# Side-chain swaps in a minibinder against a Tyr recombinase domain-containing protein

Target, a Tyr recombinase domain-containing protein from Pseudomonadota (possibly a single domain of it): METQNANGMGCRVPWNKGKLTGQTPPLKLPEIWAIRTRLQIASNVRELAMFNLAIDSKLRACDLTRLRVQDICHGNHVGSRAIVMPQKTQRSVQFEITEHTRQSVEAWIAARHLKSADYLFPSRIHTSQHLSTRQYARLVHRWVASIGLDDTA

Starting design, an 83-residue minibinder: NRFINDVEKMQRVAKRFIAGEISLVEYQKFAYDVINRINDYLPEEDQKEYKRLLLEIVDSKTPEEGKKVVKRVMEFLERVKKQ

This is the structural model for those sequences.
């Protein structure tokens, strides 16, 4: 179920749209590295994996938060490419997974002991469920705020 | 020693940045790639200082700002290398 809110999640455009198109992206490359560095310094394994995958995949919140380990892993390893079926479209999406993203996602899977059929980002309260889009939006806001930007503009 | 080698590599990359041979964002990416290989081997007080310097690197908006921070990083690395 998709949750609507005032920050524009109902606009249905990924917050990181445009990174791979060569157009001006929502976050500039130095800003992306600044967020990655902050998350790595804080040892926030979950959020680092989540941020990196969001950047690589450009998936909408509803699709990112529903990912299962098996959507990005083949056997015991995160692949260099993934194909997923977005909830709201009937067309698969393919994206490349960079090495630093692969490493961070594998570290998260290992740290949380996730299995193939598990959600990649389980709810912290109800671990049989996935992270809600509302909670994900709060994370995005915190990431952007951590580098001095305002994602409401 | 692996730590000393990583510190010396970081110093060499810092010199290339100061000389204008690599861009600010390229240096920021390199600093990210090596965080744990240096930081995790430092005493706790030095880890705090190194983390502050790393944040200043990624918060730098211009190459000129970056160079000022990276010169301080080079001084820090020289001190911890002698320990």
């Amino acid at each position: 179920m998709e949750t609507q809110n005032a920050n524009g999640m109902g606009c249905r455009v990924p917050w990181n749209k445009g990174k791979l198109t060569g157009q001006t992206p929502p976050l500039k490359l130095p800003e992306i590295w600044a967020i990655r560095t902050r998350l790595q310094i804080a040892s926030n394994v979950r959020e680092l994996a989540m941020f990196n995958l969001a950047i690589d995949s450009k998936l909408r919140a509803c699709d990112l938060t529903r990912l299962r380990v098996q959507d990005i892993c083949h056997g015991n390893h995160v692949g260099s490419r993934a194909i997923v079926m977005p909830q709201k479209t009937q067309r698969s999406v393919q994206f490349e997974i960079t090495e630093h993203t692969r490493q961070s996602v594998e570290a998260w899977i290992a740290a949380r002991h996730l299995k193939s059929a598990d959600y990649l980002f389980p709810s912290r309260i109800h671990t049989s469920q996935h992270l809600s889009t509302r909670q994900y939006a709060r994370l995005v806001h915190r990431w952007v705020a951590s580098i001095g930007l305002d994602d409401t503009a | 020693n692996r730590f000393i080698n990583d510190v010396e590599k970081m110093q060499r990359v810092a010199k290339r940045f100061i000389a204008g041979e690599i861009s600010l964002v390229e240096y920021q990416k390199f600093a990210y790639d090596v965080i744990n290989r240096i930081n995790d081997y430092l005493p706790e007080e030095d880890q705090k200082e190194y983390k502050r310097l790393l944040l200043e690197i990624v918060d730098s908006k211009t190459p000129e700002e970056g160079k000022k921070v990276v010169k301080r990083v080079m001084e820090f690395l020289e001190r911890v290398k002698k320990q």

The site was a helical surface of the target, met by binder helices 2 and 3. On helix 2, V25 rested against target L29 and P30, and K29 lay against target W33. Binder Y32 spanned target W33, R36, T37 and Q40, while binder I35 also reached that Q40. On helix 3, K51, L54 and L55 gathered around target I41, and V58 sat against target A34 and T37. Target R38 touched binder L55 and formed a salt bridge with binder D59.

All structures and outcomes came from a model's prediction of the interface, and none was measured. Each mutant was made from the running best, initially the starting design, and compared with it. Every swap was in the binder.

## Mutant 1: Y32F+V58I

Y32F+V58I greatly reduced predicted binding. Without the hydroxyl, binder F32 still met target W33, R36 and Q40, traded T37 for L48, and gained a backbone hydrogen bond with Q40. Binder I58 kept valine's partners, and binder I35 picked up target I41. Either the missing hydroxyl or the extra bulk at 58 could have been responsible. The starting design stayed the running best.

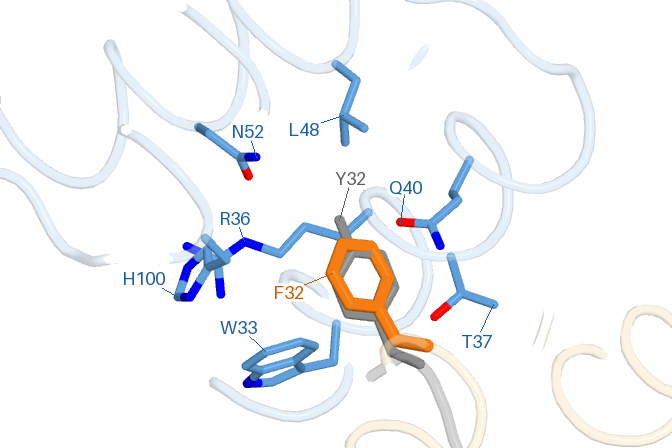
Y32F among target W33, R36, T37 and Q40, with the old side chain gray, the new one orange and target residues blue. Each close-up shows one of several predicted models, with close polar atoms joined by dashes; the text goes by what most predictions agree on, which may be fewer bonds.

## Mutant 2: L54V+L55A

The predicted effect of L54V+L55A was strongly negative. Binder V54 still reached target I41, but A55 only grazed it and lost target R38. Binder K51 also left I41 and binder Y32 left target T37, although binder N36 gained target Q40. Shortening both leucines probably stripped too much hydrophobic cover from I41.

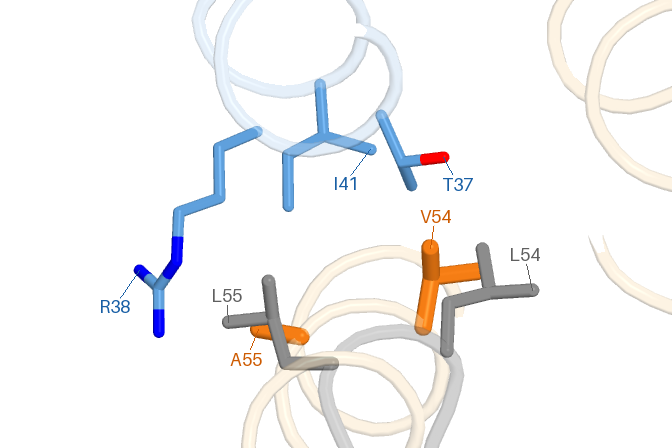
L54V+L55A beside target T37, R38 and I41.

## Mutant 3: Y27L+K29R

With Y27L+K29R, predicted binding was essentially unchanged, and neither swap was kept. Binder position 27 had no consistent partner on the target before or after. Binder R29 lay against target W33 as lysine had, plausibly because both offer a long, positively charged side chain to the ring. Binder L54 lost target I41 without an evident net cost.

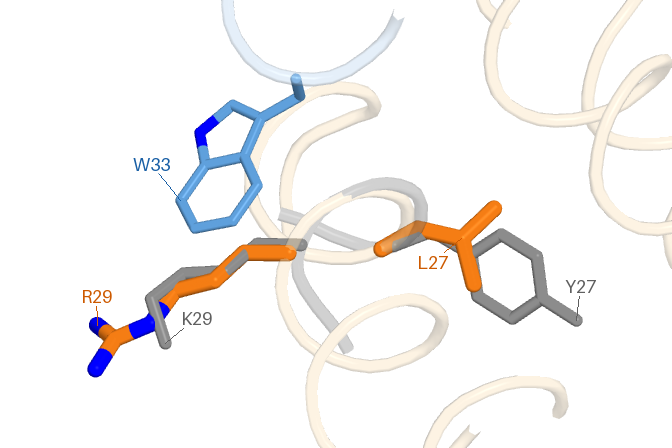
Y27L+K29R, shown with target W33.

## Mutant 4: I35M+L55M

By the model, I35M+L55M was about as likely to bind as the running best, and it was set aside. Binder M35 added target I41 to its contact with Q40, and M55 held target R38 and I41. Elsewhere, binder V25 gained target W33, binder V58 gained R38, and binder Y32 exchanged target T37 for a backbone hydrogen bond with Q40. The flexible methionines seemed to fit, but the added contacts brought no net benefit.

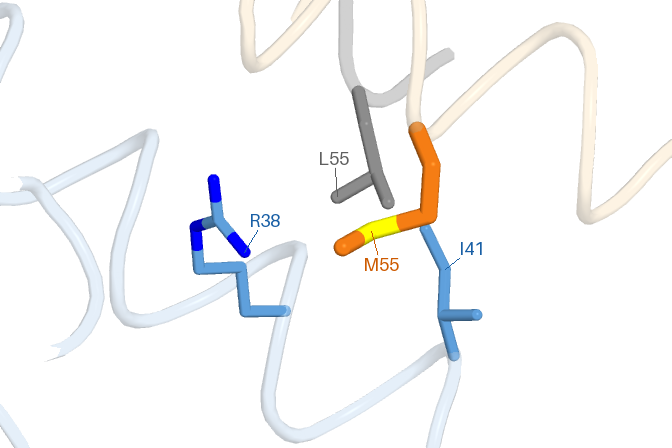
L55M next to target R38 and I41.

## Mutant 5: K29E+K82A

K29E+K82A made the design far less likely to bind, by the model. Binder E29 still touched target W33 and binder I35 gained target I41, while position 82, on helix 4, had no lasting target contact. Lost packing therefore did not explain the drop. Charge reversal was the likelier cause, since an electron-rich tryptophan ring generally suits a cation better than a carboxylate.

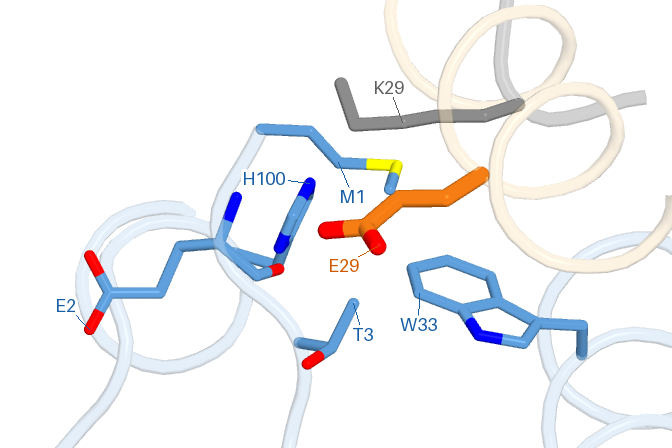
K29E with target W33, H100 and the N-terminal M1, E2 and T3.

## Mutant 6: V25G+D59S

Predicted binding fell sharply with V25G+D59S. The model could not place this binder reliably, so only the old contacts were informative. Glycine removed the side chain that had met target L29 and P30, and it also tends to destabilize helices. Serine removed the charge paired with target R38. Either loss might have been enough.

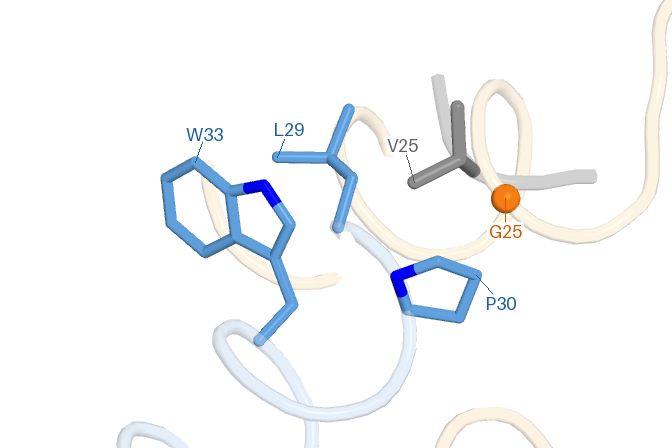
V25G near target L29, P30 and W33.

## Mutant 7: K29R+V58I

K29R+V58I had a large negative predicted effect. The contacts gave no reason: binder R29 stayed on target W33, and I58 on target A34 and T37. However, K29R had been tolerated in mutant 3, whereas V58I had also featured in the drop of mutant 1. That suggested little room for an extra carbon at 58, although the swap was not tested alone.

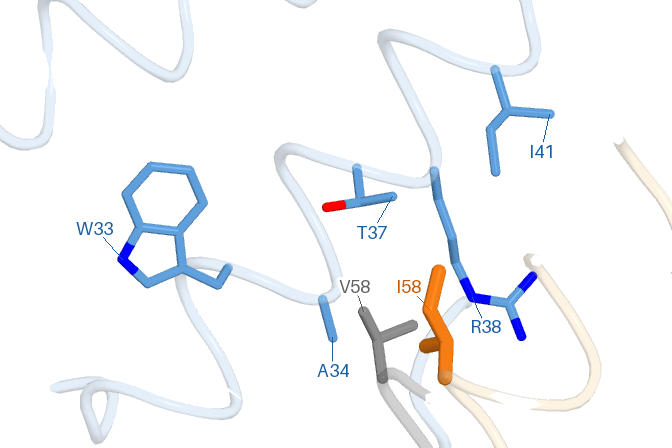
V58I facing target A34 and T37, with W33, R38 and I41 also drawn.

## Mutant 8: Y32W+D59T

For Y32W+D59T, predicted binding was much reduced, and no dependable arrangement of the complex emerged. Tryptophan may have been too large for tyrosine's place among target W33, R36, T37 and Q40. Threonine, being neutral, could not reproduce the salt bridge to target R38. The two effects could not be separated.

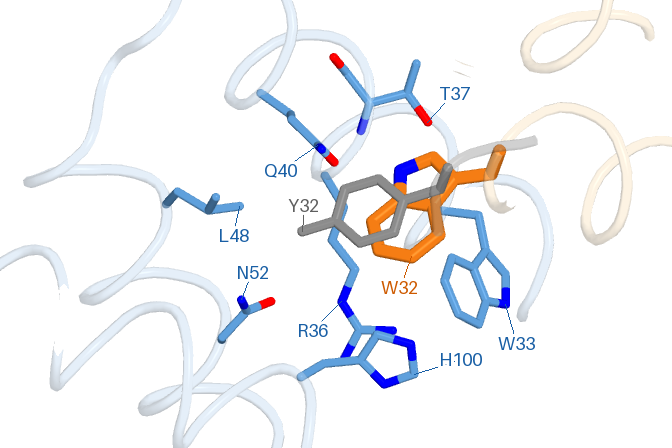
Y32W amid target W33, R36, T37 and Q40.

## Mutant 9: Y32F+D59G

The model rated Y32F+D59G far less likely to bind and left its position on the target uncertain. Phenylalanine preserved the ring at binder position 32 but lacked the hydroxyl. Glycine gave up the pairing with target R38 and may have loosened helix 3. Both swaps removed a polar group from the interface, a plausible source of the loss.

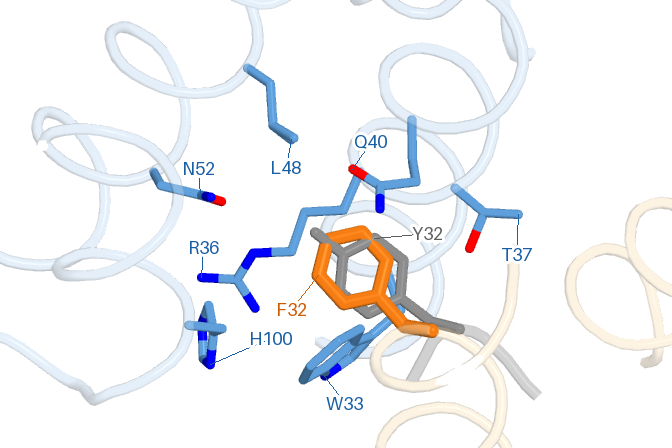
Y32F with target W33, R36, Q40, N52 and H100.

## Mutant 10: K29Q+Y32F

K29Q+Y32F reduced predicted binding severely, leaving no trustworthy new contacts to inspect. Glutamine removed the positive charge beside target W33, while the nearby binder ring again lost its hydroxyl. Y32F had now fared badly with three different partners, which pointed to a role for that hydroxyl without isolating it.

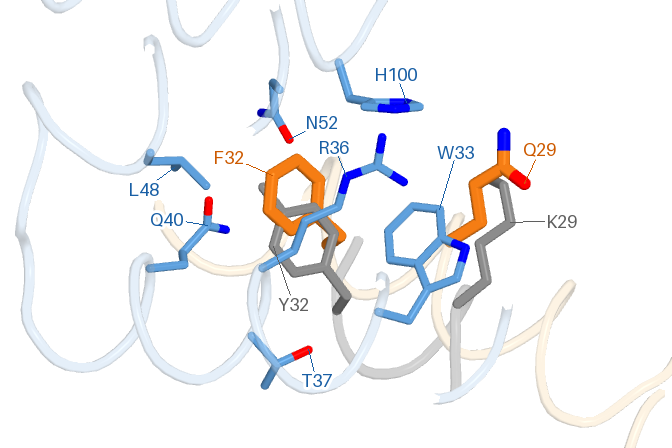
K29Q+Y32F alongside target W33, R36, Q40 and H100.

## Mutant 11: V25A+D59G

The predicted effect of V25A+D59G was heavily negative, and the binder's placement was unresolved. Alanine offered less surface than valine to target L29 and P30, and glycine offered no charge to target R38. Every mutant lacking binder D59 had dropped steeply, consistent with an important salt bridge, though each carried a second interface swap.

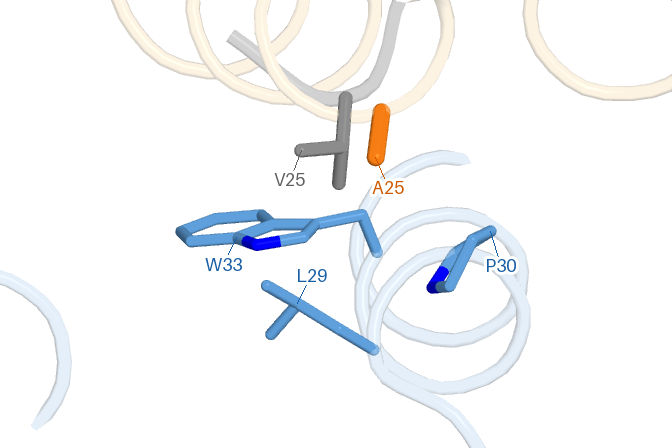
V25A beside target L29, P30 and W33.

## Mutant 12: N36L+L55A

N36L+L55A was much less likely to bind, by the model, which settled on no reliable complex. Binder N36 had only brushed target Q40, whereas L55 had lain against target R38 and I41. As in mutant 2, losing the leucine's reach was a reasonable explanation, though N36L could have contributed. The starting design was still the running best.

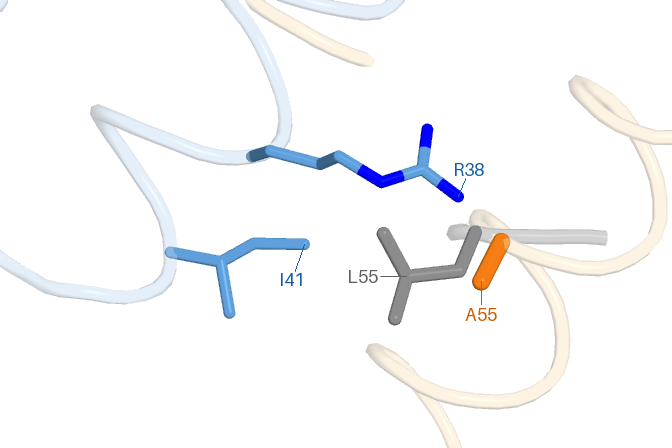
L55A laid onto the earlier design's pose, with target R38 and I41.

## Mutant 13: I35F+N36Q

I35F+N36Q improved predicted binding and became the running best. Binder F35 covered target I41 as well as Q40, while Q36 made no persistent target contact. Binder V25 gained target W33, and binder Y32 traded target T37 for a backbone hydrogen bond with Q40.

Mutant 4 had made these same gains without benefit. If position 35 was responsible, the broad, rigid ring presumably fitted this surface better than methionine did, but a contribution from N36Q remained possible.

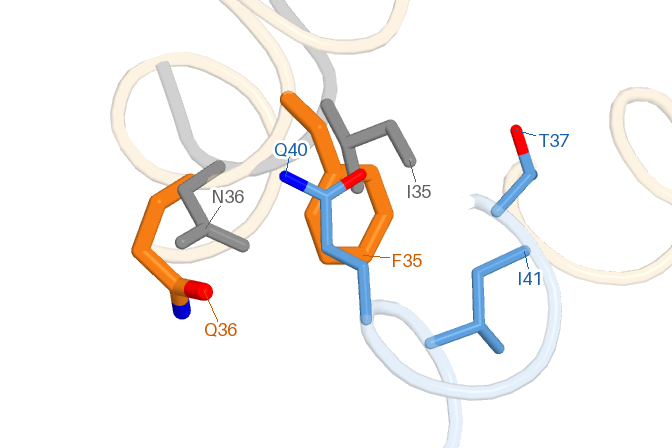
I35F+N36Q with target T37, Q40 and I41.

## Mutant 14: Q28M+K82G

Added to I35F+N36Q, Q28M+K82G had a positive predicted effect, and the result became the running best. Binder Q28 had scarcely reached target W33, whereas M28 settled against it. Methionine's nonpolar, polarizable side chain suits an aromatic ring, making this the more natural explanation. Binder position 82 again lacked a regular target contact, although its share was not tested separately.

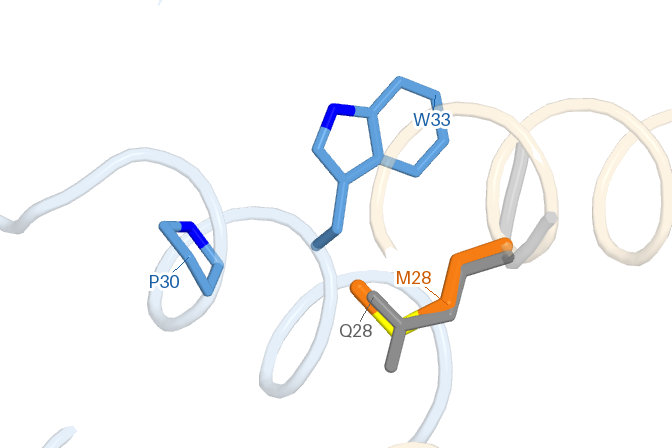
Q28M near target P30 and W33.

## Mutant 15: K29R+F35L

Predicted binding was greatly reduced by K29R+F35L. Binder R29 kept target W33, and L35 kept target Q40 and I41, so the partners alone did not account for it. Given the earlier tolerance of K29R, the smaller, nonplanar leucine may have filled the space less well than phenylalanine.

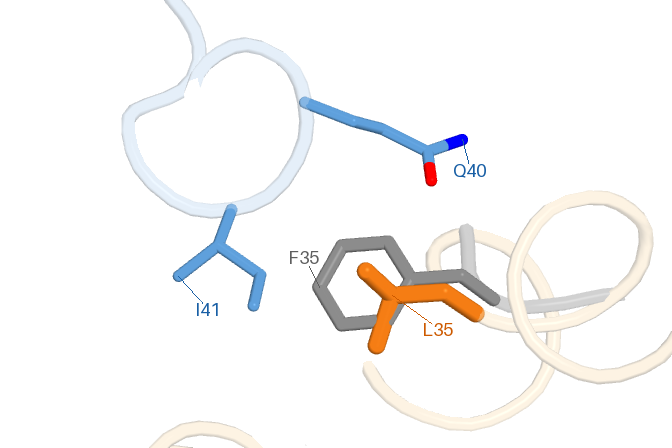
F35L next to target Q40 and I41.

## Mutant 16: K29R+K51H

K29R+K51H left the design far less likely to bind, by the model. Binder R29 and H51 retained target W33 and I41, respectively, but other contacts shifted. Binder V25 lost W33, binder L54 lost I41, and binder Y32 lost its backbone hydrogen bond with target Q40, which now bonded to binder Q36. The shorter, stiffer, mostly neutral histidine may have altered how both helices sat.

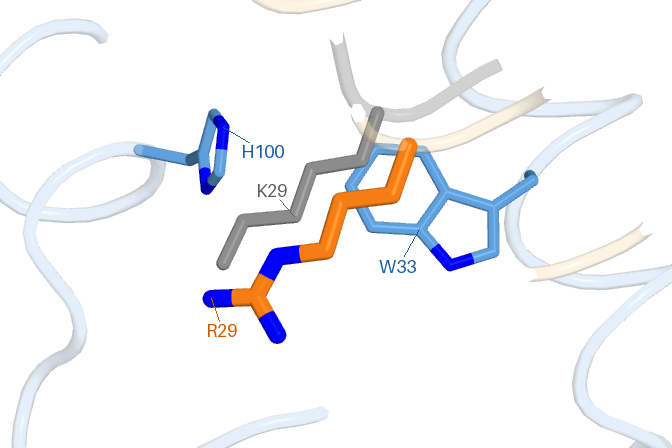
K29R with target W33 and H100.

## Mutant 17: K29R+L55I

The predicted effect of K29R+L55I was roughly neutral, so mutant 14 remained the running best. Binder R29 stayed on target W33 and I55 on target R38 and I41, while binder M28 moved from W33 to target T37. With arginine tolerated in this background too, F35L and K51H became the stronger suspects in the preceding two mutants.

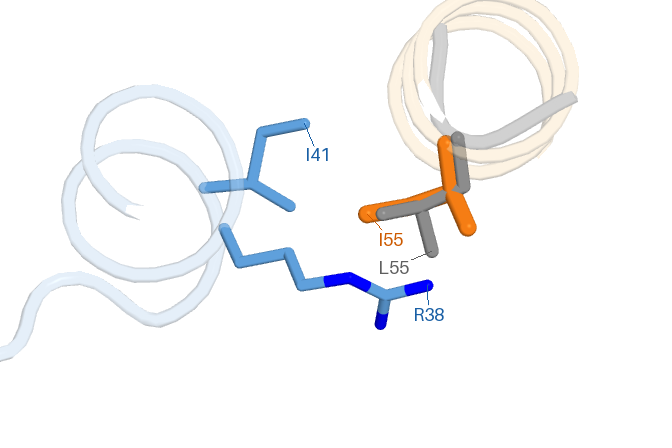
L55I beside target R38 and I41.

## Mutant 18: P43N+L55I

P43N+L55I left predicted binding about the same and was not carried forward. Binder position 43 lay in a loop, with no stable target contact as either residue. Binder I55 again held target R38 and I41, supporting the idea that this position needed nonpolar bulk more than one exact shape.

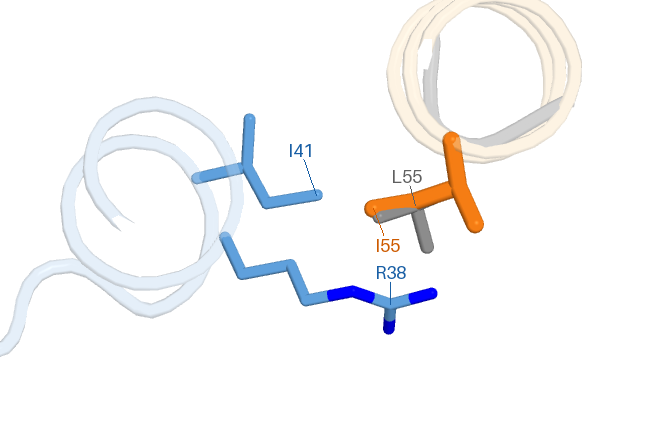
L55I with target R38 and I41.

## The final design

The overall best was mutant 14, carrying Q28M+I35F+N36Q+K82G. Its predicted binding was greatly improved over the start, and its interface was modelled with confidence.

Final sequence: NRFINDVEKMQRVAKRFIAGEISLVEYMKFAYDVFQRINDYLPEEDQKEYKRLLLEIVDSKTPEEGKKVVKRVMEFLERVKGQ

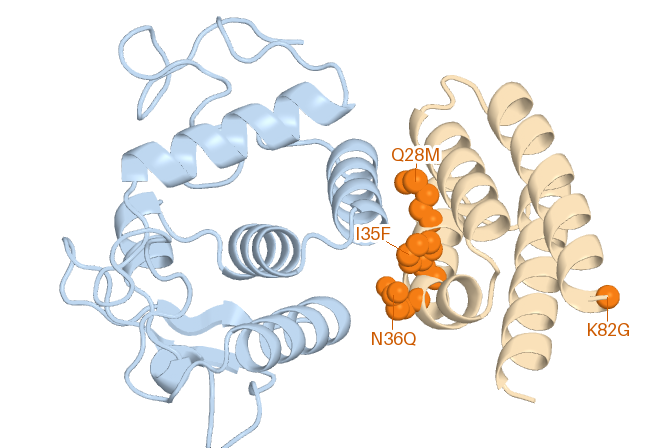
The whole final complex, with the target pale blue, the binder pale orange and side chains that differ from the start as orange spheres.

## What the predictions favored

Around target W33, the predictions favored nonpolar cover and a positive charge. Binder V25 linked that ring to target L29 and P30, binder M28 lay against it, and position 29 accepted lysine or arginine. At binder position 32, tyrosine was preferred. In the final model it contacted target W33, R36, Q40 and H100, made a backbone hydrogen bond with Q40, and hydrogen-bonded to target N52, a possible reason for the preference.

Around target I41, the favored binder had phenylalanine at 35, lysine at 51, leucine at 54 and a sizeable hydrophobic residue at 55, where leucine, methionine and isoleucine all served. It also kept a compact valine at 58 against target A34 and T37, and aspartate at 59 opposite target R38.

Because all swaps came in pairs, these preferences were inferences. With that limit, the predictions argued against shrinking binder positions 25, 54 or 55, removing the charge at 29 or 59, replacing Y32 with another aromatic, or placing leucine at 35, histidine at 51 or isoleucine at 58.